Helical minibinder design against a TIGR00725 family protein

The site on this TIGR00725 family protein posed a problem of mixed chemistry. Its helices and loops presented aromatic rings, methionines and aliphatic side chains, interspersed with polar side chains and exposed backbone. A binder had to cover the greasy surfaces without leaving buried polar groups short of hydrogen-bond partners.

Target sequence: MQIGVIGAARASEEEYRRAVKVGELIARAGAVLICGGLEGVMEAASLGAKRAGGRRVGIIPGYEKRDANPYVDIVIATGMGHARNAIVAASSDALIAIGGEMGTLSEIAFALKLGKKVVGLETWDIPGVIRVKTPEEAVKIAIS

Starting binder, 63 residues: HRPLSPAARRRLRRAVREAEELVEDLRPIVRRRAGGDPEEAAAMIEFARRLLRRYEADLERYS

Modelled complex:
């Protein structure tokens, strides 16, 4: 099972902490973390999953593997620029969206229109998103 | 590395258009985040829609 995590490249301290816990719980559930492979929420989730020994796939927009955050296990250097976000959504069985940035809003909207389950943790109040208050609830619902 | 099939490309274009429509429908929620400022909300909506349109535009360059 492959669980996508999406969120801002610049995370608040609280968003970062929650994303670390989400990543940890994904790994503990035996699922693969899928993310955009860069900073912020993506980095935090990768760190959490690494600490718990899980697999972490970073799908990055450029050509250089070293651009990925240091906690990604497998880097896919797509060179596809912004369109890489579509690959993240399509590769995920479910997604967890953390935080309320405008880029996150776009990614949520696209994932919903691909028919993906999207669980929201401290994110936009969007019809079709399953909003939760804790990392534990988010991962439980994402894997169910 | 693999180019999208014609069917996959059509599905992507449809998903992008539908996602833009959803974003547009979320204008009241975005306006609340913008403190009720309709011009700021409109700019935020257009930014989000532009990001979605880039999915298709970037993939067209690789077709």
């Amino acid at each position: 099972m492959q669980i996508g995590v999406i969120g801002a490249a610049r995370a608040s301290e609280e968003e970062y902490r929650r994303a670390v816990k989400v990543g940890e719980l994904i790994a503990r559930a035996g699922a693969v973390l899928i993310c955009g492979g860069l900073e912020g929420v993506m980095e935090a989730a990768s760190l959490g999953a690494k600490r718990a020994g899980g697999r972490r796939v970073g799908i990055i927009p450029g050509y250089e593997k070293r651009d990925a955050n240091p906690y990604v296990d497998i880097v896919i250097a797509t060179g596809m620029g912004h369109a890489r976000n579509a690959i993240v959504a399509a590769s995920s069985d479910a997604l967890i969206a953390i935080g309320g940035e405008m880029g996150t809003l776009s990614e949520i909207a696209f994932a919903l229109k691909l028919g993906k389950k999207v669980v929201g943790l401290e994110t936009w109040d969007i019809p079709g998103v399953i909003r939760v208050k804790t990392p534990e609830e988010a991962v439980k619902i994402a894997i169910s | 590395h693999r180019p999208l099939s014609p069917a996959a490309r059509r599905r992507l274009r449809r998903a992008v258009r539908e996602a833009e429509e959803l974003v547009e429908d979320l204008r009241p929620i975005v306006r609340r985040r913008a403190g009720g400022d309709p011009e700021e909300a409109a700019a935020m909506i257009e930014f989000a829609r532009r990001l979605l349109r880039r999915y298709e535009a970037d993939l067209e360059r690789y077709s």

All structures and binding changes described here were computed, and none was measured in the lab.

In the starting model, the binder's first helix ran from target F110 and K113 toward target I126 and W124. Its second helix returned past target M102 and S106 to H82 and the loop holding G79 and M80. Each round mutated the template, meaning the best design so far, and was judged against it.

Round 1. The takeaway for L52→F was that predicted binding deteriorated sharply. Leucine on the second helix had rested against target S106 and F110, whereas the phenylalanine variant could not be placed reliably on the target. A rigid ring may have been too bulky for that space. The starting design remained the template.

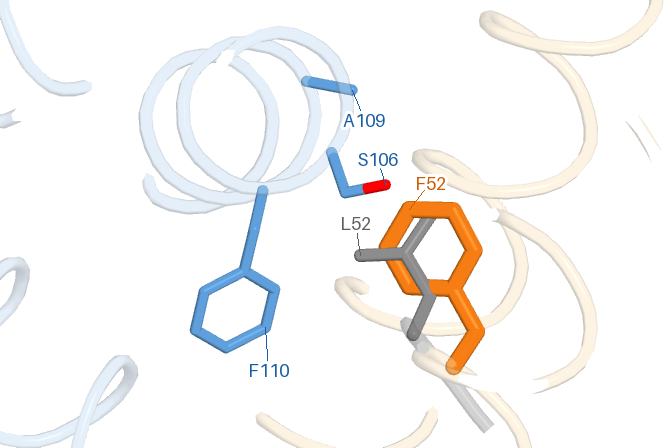
L52→F beside target S106, A109 and F110, with the old side chain in gray, the new one in orange and target residues in blue. Only one of the repeated predictions is pictured each time, with dashes for its possible hydrogen bonds; the text follows the consensus of the predictions, so the two can differ.

Round 2. After R11→Q/Y55→E, the predicted affinity for the target was about the same. Binder position 11, on the first helix, had no steady contact in either form. On the second helix, Y55 had lain against target H82, N85, A86 and F110, while glutamate kept only H82. The contacts did not explain why that loss cost so little. Neither mutation was kept.

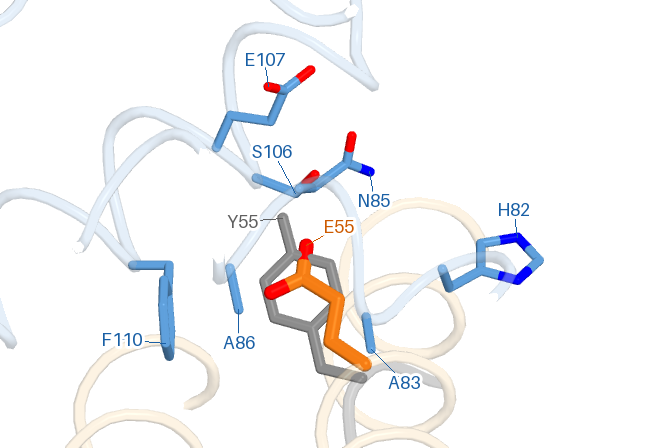
Y55→E among target residues including H82, N85, A86 and F110.

Round 3. A19→L likely made a far poorer binder than the template. The alanine methyl on the first helix had sat against target A109 and F110, and with leucine no dependable complex emerged. Alanine lets helices approach closely, so the longer, branched side chain probably held them apart. The mutation was dropped.

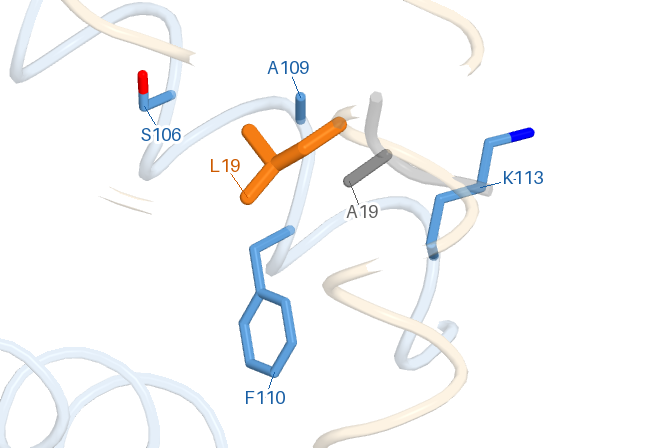
A19→L, laid onto the earlier design's pose, near target S106, A109, F110 and K113.

Round 4. Modelled engagement of the target by the R33→F variant waned severely. Late in the first helix, arginine had hydrogen-bonded to the backbone of target G100 and leaned on target W124. The variant's position on the target was uncertain. Phenylalanine can pack against tryptophan but cannot donate that hydrogen bond, a plausible reason for the decline. R33 stayed.

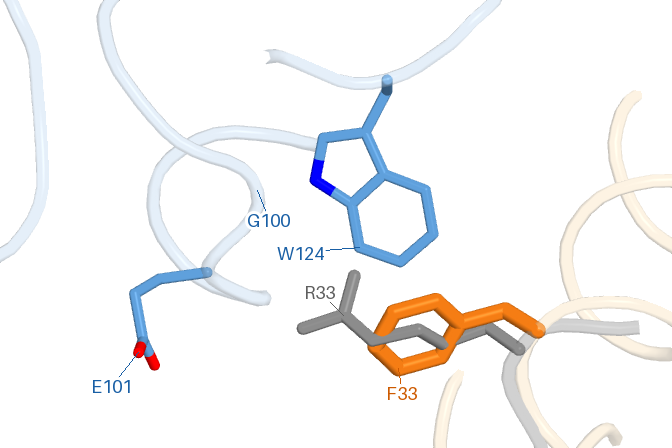
R33→F with target G100, E101 and W124.

Round 5. Given A19→W, the binder was expected to bind the target far worse. The close fit of alanine against target A109 and F110 gave way to a complex with no well-defined arrangement. As with leucine, lack of room seemed to outweigh any benefit of added hydrophobic surface. The template was unchanged.

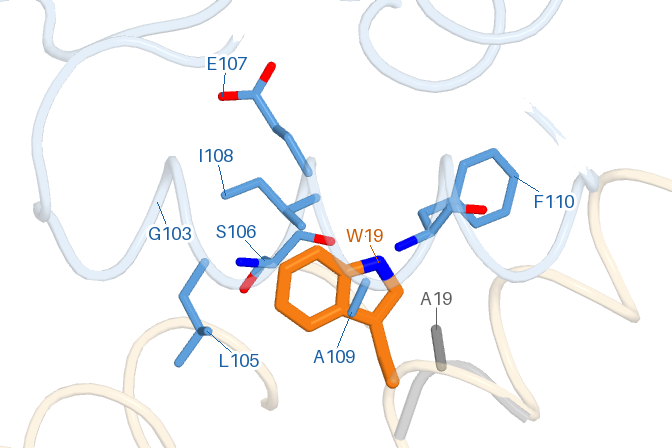
A19→W, superimposed on the earlier design's pose, with target residues including L105, S106, A109 and F110.

Round 6. The Y62→F variant's engagement with the target likely intensified. At the end of the second helix, tyrosine had contacted target G79 and M80 and hydrogen-bonded to the G79 backbone. Phenylalanine lost the bond but still touched both residues. The hydroxyl perhaps gained less from that bond than it paid to leave water, making a plain ring the better neighbor for methionine. This variant became the template.

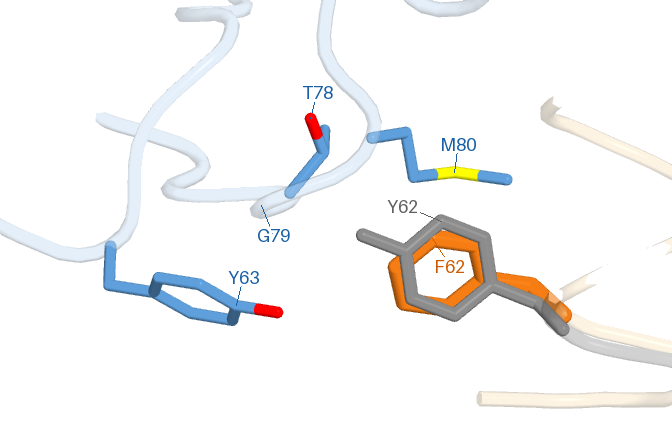
Y62→F next to target Y63, T78, G79 and M80.

Round 7. For A19→S/L26→E, the upshot was a steep deterioration in predicted binding. In the template's first helix, A19 touched target A109, F110 and K113, and L26 met target L105 and I126. The variant found no convincing placement. Both mutations put polar groups against largely nonpolar surface, and burying glutamate could have been especially costly, but their effects were not separated. Both were discarded.

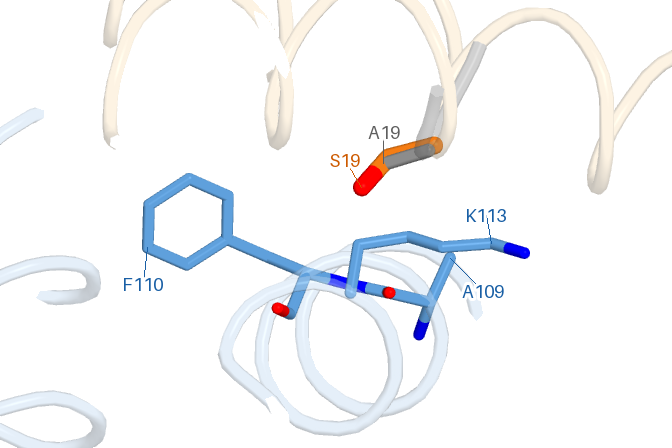
A19→S facing target A109, F110 and K113.

Round 8. After A15→V, the computed affinity for the target was higher. Alanine on the first helix had contacted target F110 and K113, and valine kept both while also reaching target L114. This position, one turn from binder A19, apparently had spare room that a modestly larger hydrophobic group could fill. The mutation joined Y62→F in the template.

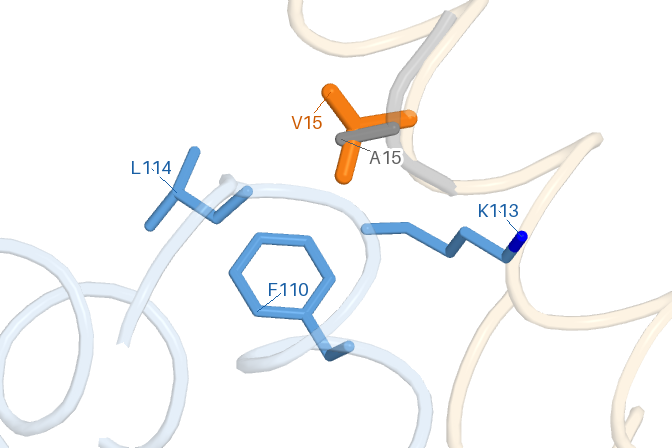
A15→V with target F110, K113 and L114.

Round 9. With A19→Q, the design was likely a much weaker binder than the template. Alanine had again been nestled against target A109 and F110, and glutamine left the binding geometry unresolved. Its length and polar amide both seemed ill suited to a tight, nonpolar contact. Alanine was retained.

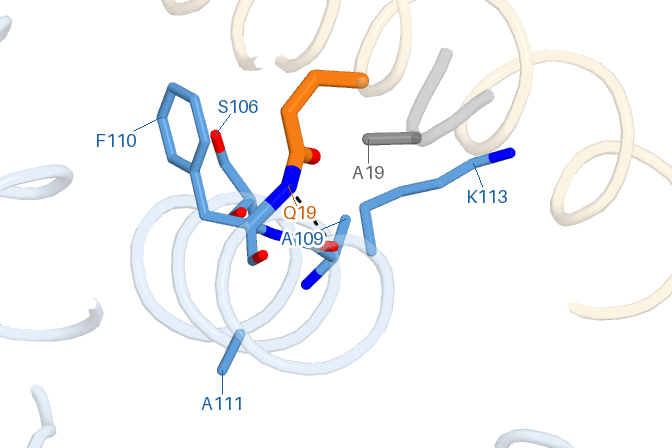
A19→Q near target residues including S106, A109, F110 and K113.

Round 10. Predicted engagement by the L52→Q variant fell away steeply. Leucine's contacts with target S106 and F110 had no reliable counterpart, because the variant could not be positioned with confidence. Glutamine is near leucine in size but polar. Together with round 1, this suggested that the position needed both nonpolar character and a suitable shape. The template stood.

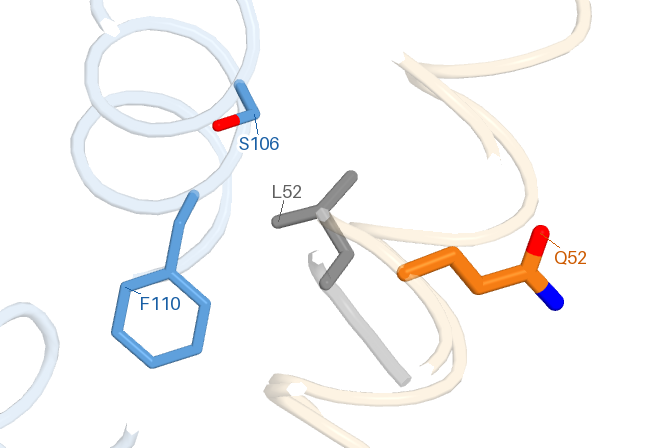
L52→Q, laid onto the earlier design's pose, beside target S106 and F110.

Round 11. Given R11→D, the binder was expected to bind the target about as well as before. Arginine had only grazed target L114, and aspartate made no lasting contact. Farther along the first helix, binder V30 lost its contact with target M102. Tolerance of a charge reversal suggested, in line with round 2, that position 11 lay outside the working interface. The mutation was not carried forward.

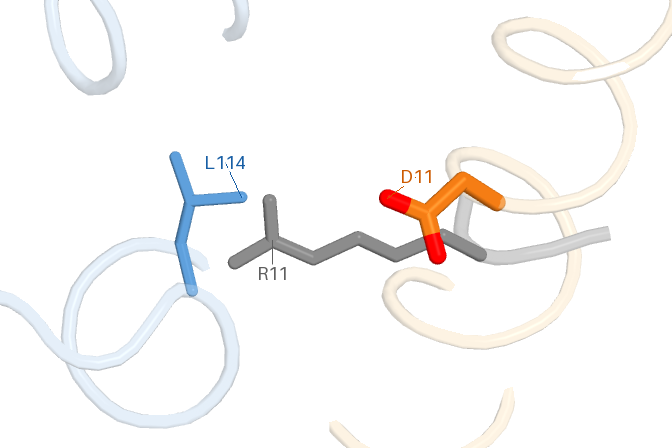
R11→D and target L114.

Round 12. The A19→F/V30→W variant's engagement with the target likely faded drastically. Binder A19 had met target A109 and F110, while binder V30 had met target M102 and W124. With large rings at both first-helix positions, no trustworthy complex was obtained. Crowding at position 19 could have sufficed, given the earlier single mutations, so little was learned about position 30. Neither mutation was adopted.

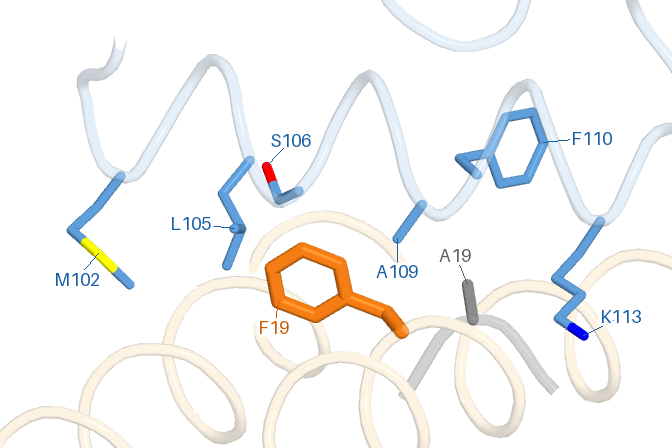
A19→F, overlaid on the earlier design's pose, with target residues including S106, A109, F110 and K113.

Round 13. The takeaway for L52→F, now on the template carrying V15 and F62, was again a large drop in predicted binding. Leucine had still lain against target S106 and F110, and phenylalanine again left the docking uncertain. The gains elsewhere evidently did not offset the presumed misfit of the ring. L52 stayed.

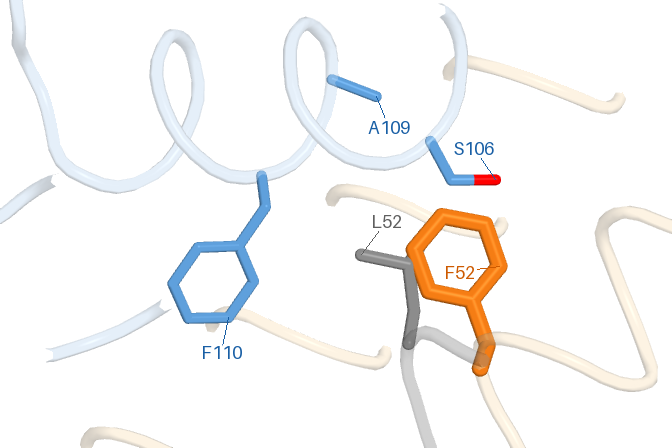
L52→F with target S106, A109 and F110.

Round 14. After R33→W/I45→M, the modelled affinity was far lower. Binder R33 had bonded to the target G100 backbone and lain along target W124, whereas I45 on the second helix had only brushed target M102. The variant had no credible bound arrangement. Replacing arginine with an aromatic residue echoed round 4, although a contribution from the methionine could not be excluded. The pair was set aside.

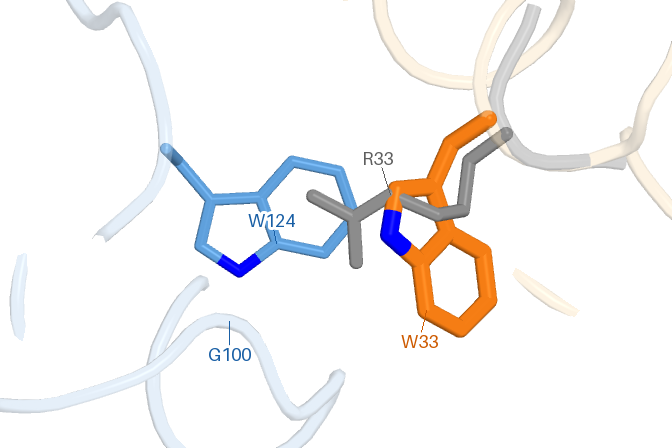
R33→W beside target G100 and W124.

Round 15. E56→L/L59→A likely made a better binder than the template. On the second helix, position 56 had no steady target contact before or after, and position 59 only skimmed target M80 and A83 in both forms. Elsewhere, binder V23 lost contact with target L105, binder Y55 with target A86, and binder D58 lost its hydrogen bond to the target A83 backbone. These contacts did not explain the gain. A change in the binder's own helix stability or packing was possible, but neither mutation could be credited alone. Both entered the template.

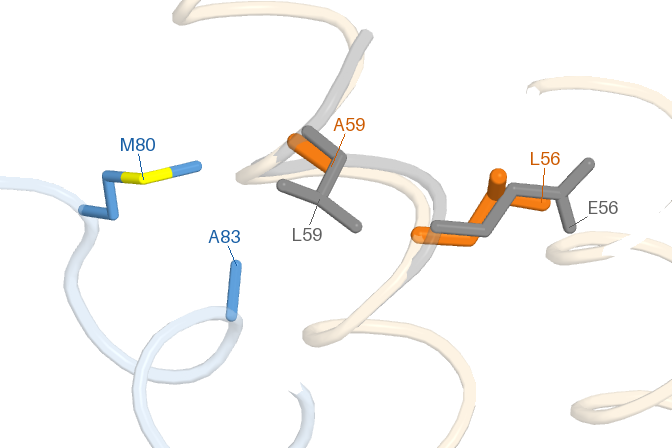
E56→L/L59→A near target M80 and A83.

Round 16. Computed engagement by the Y55→R/D58→E variant weakened greatly. Tyrosine had contacted target H82, N85 and F110, whereas arginine met target A83, E107 and F110. Glutamate preserved aspartate's hydrogen bond to the target H82 backbone and its contact with A83, and added a bond to the A83 backbone. Binder L51 also gained contact with target H82. However, binder V16 left target F110, and the backbone of binder A48 lost its bond to target S106. The new side chains may have shifted the binder at the expense of its central contacts, though their separate roles were unknown. Neither was kept.

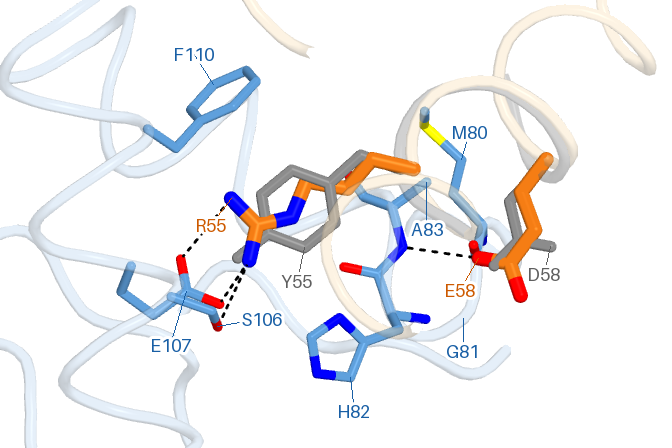
Y55→R/D58→E among target residues including H82, A83, E107 and F110.

Round 17. Given A48→L, the binder was predicted to bind the target far worse. Alanine on the second helix had hydrogen-bonded through its backbone to target S106, while leucine instead pressed against target M102 and L105. Binder Y55 gained a hydrogen bond to target N85, but binder F47 lost contact with target M102. The larger side chain probably prevented the close approach that the backbone bond required. The template was left as it was.

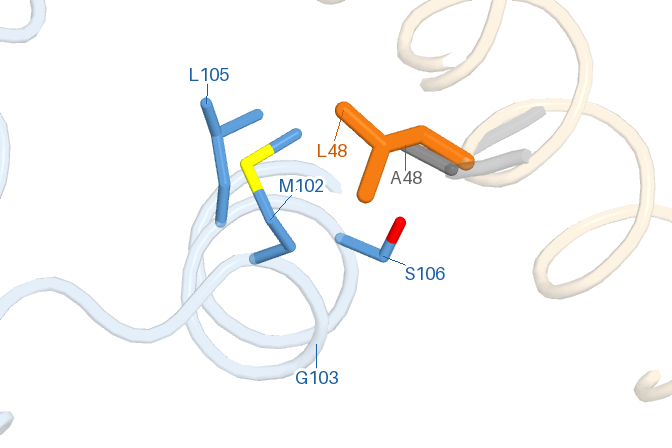
A48→L with target M102, G103, L105 and S106.

The best design overall came from round 15 and carried A15→V/E56→L/L59→A/Y62→F. It was predicted to bind far better than the starting design, and its interface was modelled with confidence.

Final sequence: HRPLSPAARRRLRRVVREAEELVEDLRPIVRRRAGGDPEEAAAMIEFARRLLRRYLADAERFS

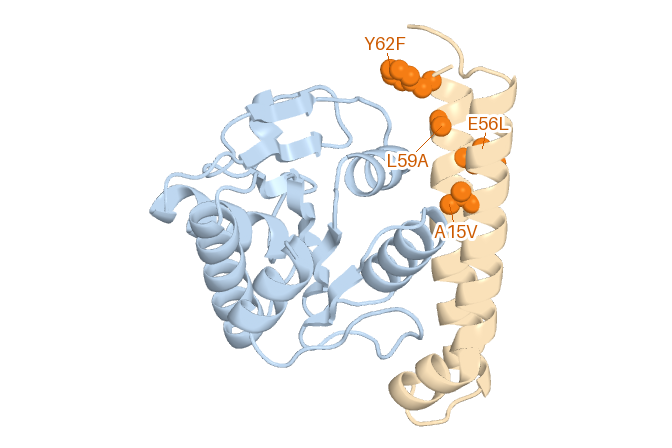
The whole final complex, with the target in pale blue, the binder in pale orange and side chains that differ from the start as orange spheres.

Overall, the predictions favored a closely fitted nonpolar core around target A109 and F110, supplied by binder L12, V15, V16, A19, L22 and L52. Valine at binder position 15 extended that core to target L114, and leucine outperformed both phenylalanine and glutamine at 52. Small side chains were preferred at binder positions 19 and 48, the latter making a backbone hydrogen bond to target S106.

Beyond the core, binder L26, I29, V30, M44 and F47 covered the patch formed by target M102, L105, W124 and I126, although none was mutated alone. At one end, the predictions favored binder R33, which reached both the target G100 backbone and W124. At the other, they favored phenylalanine at binder position 62, against target M80. Binder Y55 and D58 lay against target H82, but the need for tyrosine remained unsettled, since one variant with glutamate there held level. Binder position 11 was permissive, and L56 and A59 were supported only as a pair.

The changes that the predictions argued against were added bulk at binder positions 19 and 48, an aromatic or polar replacement for L52, and an aromatic replacement for R33. Charge at position 26 and the combination of R55 with E58 also warranted caution, though that evidence came only from double mutations.